The target is large ribosomal subunit protein uL10 from a Deltaproteobacteria bacterium.

Target sequence: MKGERNLKKQEKIDLVQSLKKDWERLAGIVAVDFTGLKVDEITEVRQRIKQSGGNFQVIKNTLIKIAAQEAGLKDLPEFLEGPTALGWHHNEIVSLVKILAEMSKKYEHLKIKGGIVEGSKLDAAGIAELSRLPSRQELLAQFAGGLASGPRQMLMLMKALSQKMAGLLDALKNKKSA

Starting minibinder sequence: SEEEEIEELEREMEEVLREAEIFMRLLLRMIEELKEIGGEGAEEMARELEEMYRELKESYEEHKREFEEFKRERQ

Modelled complex:
Amino acid sequence: MKGERNLKKQEKIDLVQSLKKDWERLAGIVAVDFTGLKVDEITEVRQRIKQSGGNFQVIKNTLIKIAAQEAGLKDLPEFLEGPTALGWHHNEIVSLVKILAEMSKKYEHLKIKGGIVEGSKLDAAGIAELSRLPSRQELLAQFAGGLASGPRQMLMLMKALSQKMAGLLDALKNKKSA
Amino acid sequence: SEEEEIEELEREMEEVLREAEIFMRLLLRMIEELKEIGGEGAEEMARELEEMYRELKESYEEHKREFEEFKRERQ
């Protein structure tokens, strides 16, 4: 009886310490709702992410909160309403985001909640915008093949961001004096 | 309401500013990788990305300054 309680508590402690260590160096981490996802669908998502060098894990929200606080991910708890799975990557966050965006379109029960990318929080819409960037592997493959489509995609997205900033600011100014 | 619409636009502006910040950091990482690869092709692509970075940074700083000024005037 006492030994079982100690092992359960120790298992939670070990998990939190493992997550803290793994989360101290991230390119990004994304939270998703997986409620209603079938086991083979979760397995496909996990395998796709693992093949990209990322990680995908279902974790109880209380443990996520503890590990995130200890790893300096102060904004991560904002995305923890309901059952949560986390995807994270140490080096190439765009690959992870593209996989999750693709899987979210394929499986209606997989819903992106938001995440922390390059140290900044983004909601689901921001994650979707990042999925439009070429991944590191795609960019390097296009470069090696003598293709210019990667730089063009990046230029288009840069101009779209600039236009969106200008448009939102104009909209704000027009509403200020109404 | 008008106030709710303004607050929503402010949240959208804050989000797009964060997206621009992330895009700039990703550009810098890609530039660094291209410089490590080296050679004429990689260096030319790095220069193209550096120009994109400078243009986005200038746009970002201008719009961020105007947004911060807008927020101060609303208080």

All structures and effects on binding described here are predicted by computation, not measured.

## Round 1: Glu12Lys/Leu17Val

Glu12Lys/Leu17Val, in the binder's first helix, is predicted to be harmless but brings no gain, so the starting design remains the reference. Lys12 rests against target Leu168 as the glutamate did, suggesting that this contact depends on the side chain's carbon stem more than its charge. Binder residue 17 only grazes target Met165, whether leucine or valine.

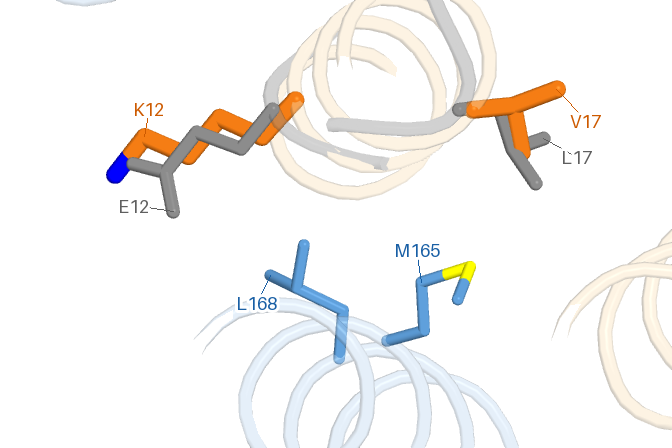
Glu12Lys/Leu17Val near target Met165 and Leu168, with old side chains in gray, new ones in orange and target residues in blue. Each close-up shows one of several predicted models, with close polar atoms joined by dashes; the text goes by what most predictions agree on, which may be fewer bonds.

## Round 2: Glu5Ala

With Glu5Ala, computed binding goes down, and the mutation is dropped. Glu5, near the start of the first helix, forms a salt bridge with target Lys175, whereas alanine makes no lasting contact. The binder shifts: its Glu2 takes over the bridge, and its Leu9 leaves target Ala171 and Leu172 for Lys164. The original bridge probably helps hold the helix in register.

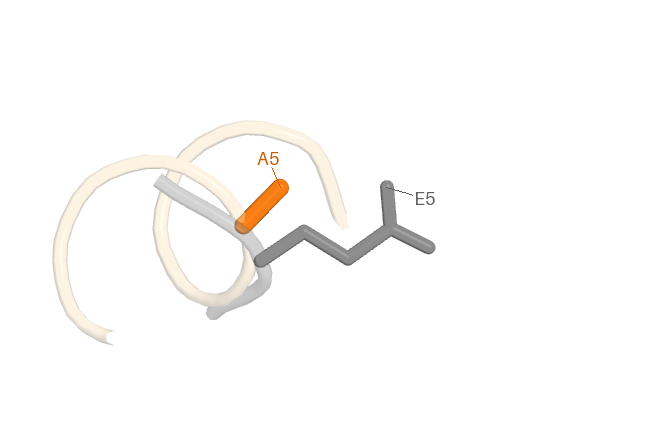
Glu5Ala, with the old binder laid onto the new pose and no target residue near enough to draw.

## Round 3: Met13Lys

Met13Lys is predicted to be harmful and is not kept. The first-helix methionine lies against target Met165 and Leu168. Lysine still touches Leu168 and hydrogen-bonds to the Met165 backbone, while binder Phe67 loses target Leu169. The hydrogen bond seems too little compensation for placing a charge on this hydrophobic surface.

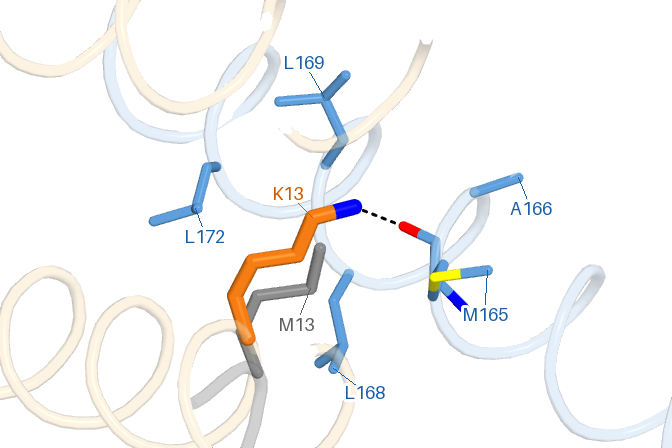
Met13Lys among target Met165, Leu168, Leu169 and Leu172.

## Round 4: Glu48Lys/Phe70Leu

Glu48Lys/Phe70Leu, in the second helix, leaves computed binding about level, and the reference stands. Binder residue 48 gives up only a glancing contact with target Pro151. Leu70 trades target Leu172 for Lys173 and stays beside Lys176, adding a hydrogen bond to it through the binder backbone. Elsewhere, binder Leu26 gains target Val94 while binder Glu15 and Glu19 lose contacts, so the changes may offset each other.

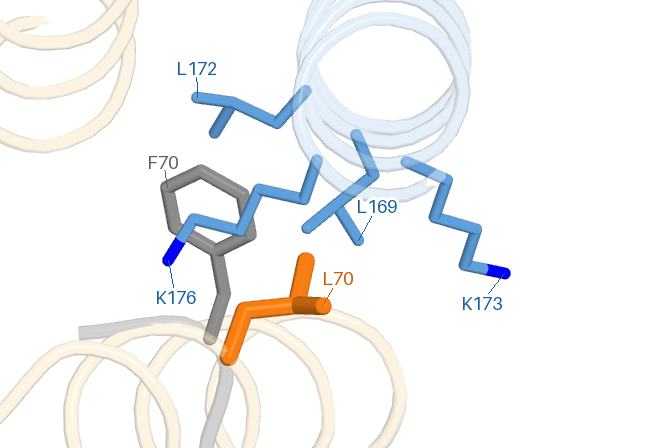
Phe70Leu beside target Leu169, Leu172, Lys173 and Lys176.

## Round 5: Ile22Val

Ile22Val sends computed binding up sharply, and this design becomes the reference. Ile22, midway along the first helix, sits against target Val117, Ser120, Leu122 and Leu130, a largely hydrophobic patch where strands meet a helix. Valine, one carbon smaller, keeps the nonpolar partners and releases Ser120. It may fit a tight space with less crowding, although the contacts alone do not explain so large a gain.

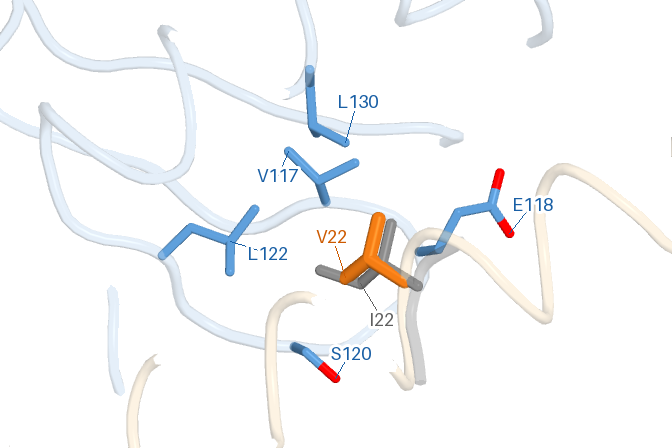
Ile22Val with target Val117, Ser120, Leu122 and Leu130.

## Round 6: Glu15Gln/Val16Ala

Glu15Gln/Val16Ala is predicted to be helpful, and both mutations join Val22 in the reference. Binder Glu15 holds a negative charge close to target Asp123; neutral glutamine removes that repulsion, hydrogen-bonds to Asp123 and touches target Leu122. The smaller Ala16 withdraws from target Met165 and Leu168 but stays against Lys164, which now forms a salt bridge with binder Glu19. Charge relief is a plausible contributor, but neither mutation is tested alone.

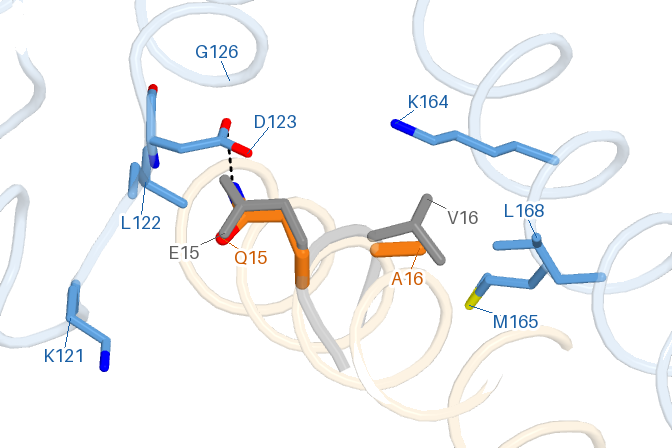
Glu15Gln/Val16Ala with target Leu122, Asp123, Lys164, Met165 and Leu168.

## Round 7: Leu26Ile

Leu26Ile is predicted to be neutral, and the reference keeps leucine. Both isomers reach target Val94 from the first helix, while the altered branching exchanges target Glu118 for Leu133. This appears to be an even trade between hydrophobic side chains of equal size.

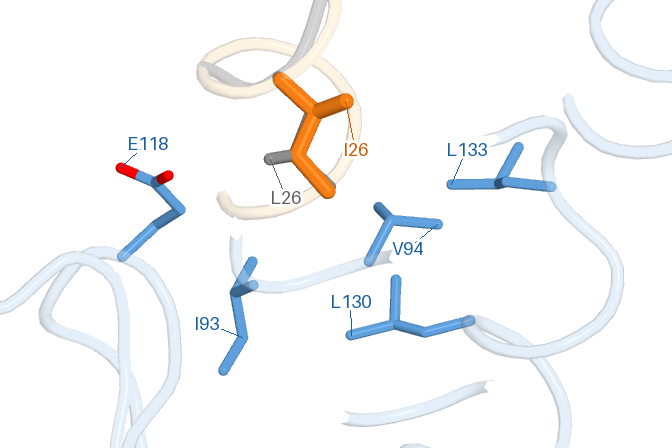
Leu26Ile near target Val94, Glu118 and Leu133.

## Round 8: Glu2Met/Leu26Ile

Computed binding goes down steeply with Glu2Met/Leu26Ile, and the pair is discarded. At the binder's amino terminus, Glu2 only brushes target Lys175 and Ala178, whereas methionine settles against Lys175. Ile26 retains target Val94 and loses Glu118, this time without gaining Leu133. Because Leu26Ile alone is tolerated, the loss points to Glu2Met or to the combination. Removing an acid near Lys175 may matter, but these modest contact changes leave the size of the drop unexplained.

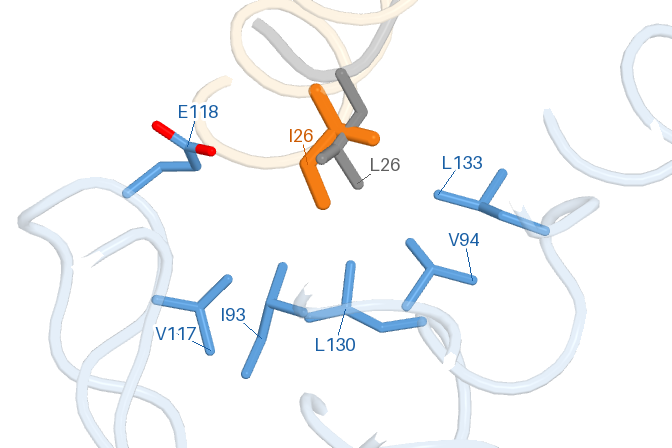
Leu26Ile in the Glu2Met/Leu26Ile design, near target Val94, Val117, Glu118 and Leu133.

## Round 9: Glu33Ser

Glu33Ser makes no appreciable difference to computed binding and is not carried forward. Serine, late in the first helix, still touches target Arg136 but cannot form the glutamate's salt bridge. That bridge seems dispensable, perhaps because water competes well for charges at the end of the interface.

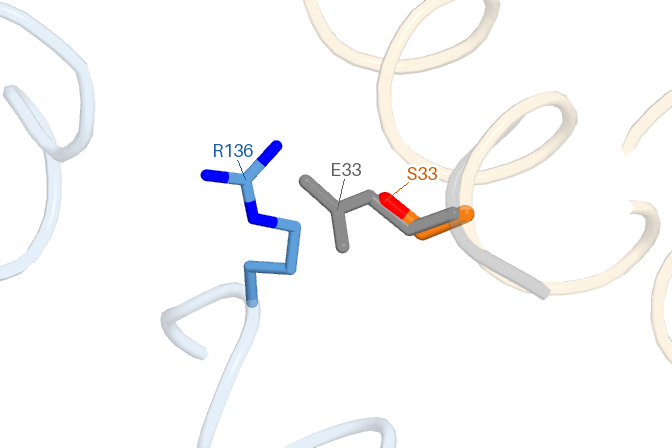
Glu33Ser beside target Arg136.

## Round 10: Leu9Lys/Phe70Leu

Leu9Lys/Phe70Leu is predicted to be very harmful, and the reference is retained. The binder changes pose, with residue 9 moving from target Ala171 and Leu172 to Gly167 and Leu168. Residue 70 leaves target Lys176 and lies along Met165, Leu169 and Leu172. The bridge from binder Glu5 to target Lys175 breaks, with binder Glu3 taking its place. Since Phe70Leu is tolerated in the round 4 pair, a charge at the hydrophobic site of Leu9 is the likelier cause, though no variant isolates it.

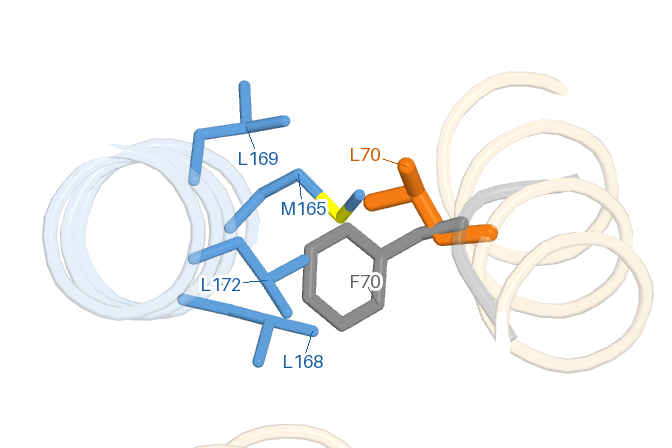
Phe70Leu with target Met165, Leu168, Leu169 and Leu172, the old binder superimposed on the new pose.

## Round 11: Glu55Gln

Computed binding holds steady with Glu55Gln, which is not adopted. Either side chain leans from the second helix onto target Met158. The two are nearly identical in shape, and a contact with methionine presumably has little need of the charge.

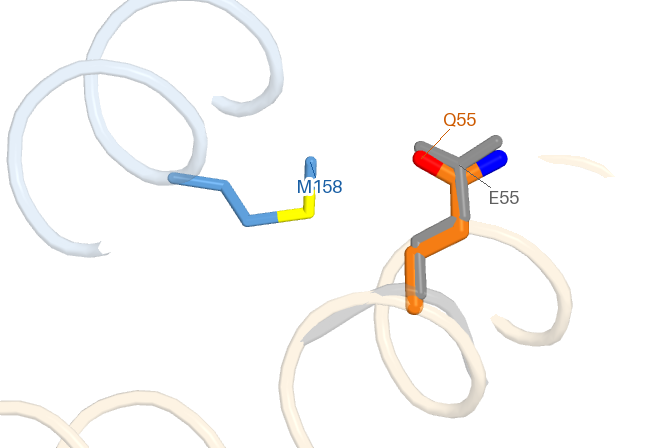
Glu55Gln next to target Met158.

## Round 12: Phe70Trp

Phe70Trp is predicted to be harmless, without displacing the reference. Tryptophan keeps the contact with target Leu172, hydrogen-bonds to its backbone and touches target Lys173 instead of Lys176. Binder Met13 also reaches Leu172. Together with round 4, this suggests that position 70 accepts various bulky hydrophobic residues and gains little from an added hydrogen bond.

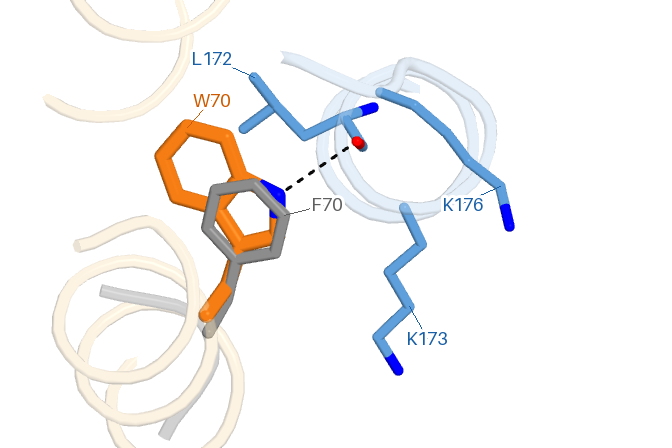
Phe70Trp beside target Leu172, Lys173 and Lys176.

## Round 13: Leu26Met

With Leu26Met, computed binding goes down, so leucine stays. Methionine remains against target Glu118 but exchanges Val94 for Leu133. Lost contact with Val94, or the cost of ordering a flexible, unbranched side chain, could account for the difference from leucine and isoleucine.

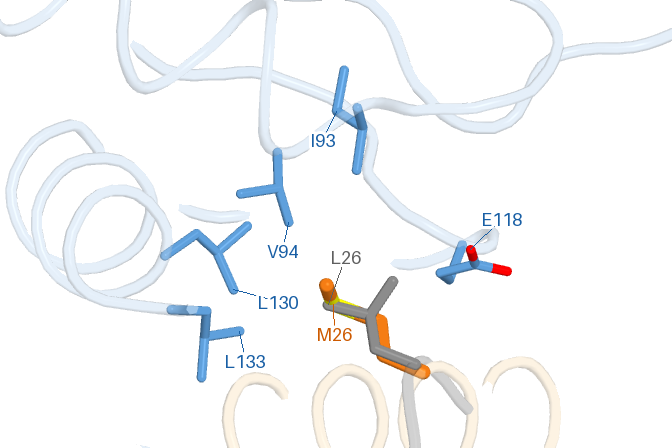
Leu26Met near target Val94, Glu118, Leu130 and Leu133.

## Round 14: Glu19Leu

Glu19Leu is predicted to be helpful and enters the reference. The first-helix glutamate forms a salt bridge with target Lys164, but also sits near acidic Asp123 and against Gly126 and Leu161. Leucine gives up the bridge, escapes the repulsion and nestles among target Leu122, Glu129 and Leu161. Binder Leu17, Phe23 and Leu27 gain hydrophobic contacts with target Met165, Leu130 and Met158, respectively. A better nonpolar fit apparently outweighs the lost bridge and the loss of hydrogen bonds from binder Gln15 and Arg18.

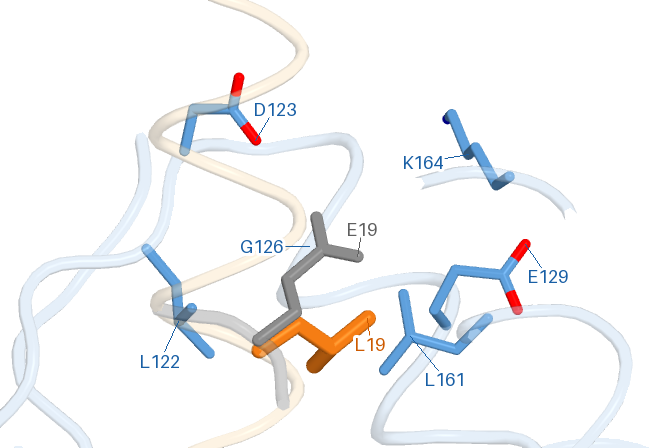
Glu19Leu among target Leu122, Asp123, Glu129, Leu161 and Lys164.

## Round 15: Glu21Lys/Leu26Phe

Glu21Lys/Leu26Phe leaves computed binding essentially unchanged and is not taken up. Lys21 loses the glutamate's hydrogen bond to target Ser120. Leu26 contacts only target Glu118 in this reference, whereas phenylalanine reaches Val94, Leu133 and Met154. Meanwhile, binder Met30 loses target Met154 and binder Leu56 loses target Met158. The ring seems to fit, but gains and losses may cancel, and the two mutations' effects cannot be separated.

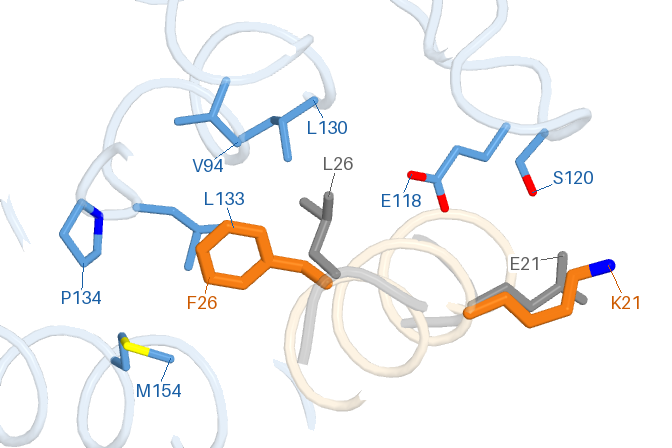
Glu21Lys/Leu26Phe with target Val94, Glu118, Ser120, Leu133 and Met154.

## The best design and what the target favors

The best design is that of round 14, which carries Glu15Gln/Val16Ala/Glu19Leu/Ile22Val. It has a confidently modelled interface and is predicted to bind far better than the start.

Final sequence: SEEEEIEELEREMEQALRLAEVFMRLLLRMIEELKEIGGEGAEEMARELEEMYRELKESYEEHKREFEEFKRERQ

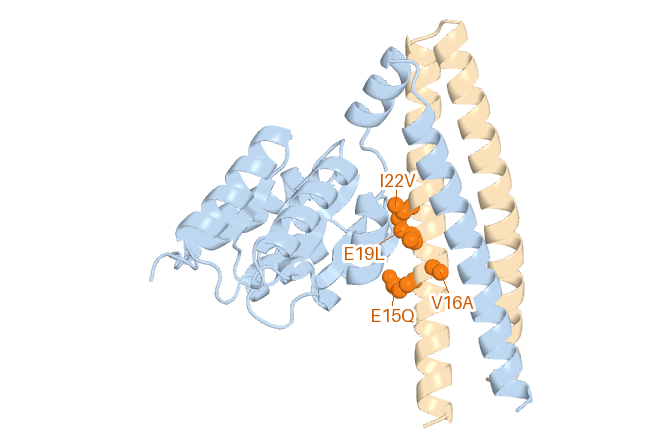
The whole final complex, with the target in pale blue, the binder in pale orange and the Glu15Gln/Val16Ala/Glu19Leu/Ile22Val side chains as orange spheres.

The predictions favor a binder whose first helix fits closely against the target surface around Val117, Leu122 and Leu161. That means compact valine at binder position 22 and leucine rather than an acid at 19, along with neutral Gln15 near target Asp123 and small Ala16, which are supported only as a pair. Position 26 suits leucine or isoleucine and tolerates phenylalanine alongside Lys21, but disfavors methionine.

Along the target helix from Met165 to Lys175, the predictions favor hydrophobic binder residues at 9 and 13, with Glu5 paired to target Lys175. Binder Phe23, Leu27, Met30, Met45, Met52 and Phe67 extend the modelled hydrophobic face, though none is tested. Binder positions 33, 55 and 70 accept the single substitutions tried without benefit. The changes to avoid are lysine at 13, removal of the acid at 5 and, on the less direct evidence of paired mutations, lysine at 9 and methionine at 2.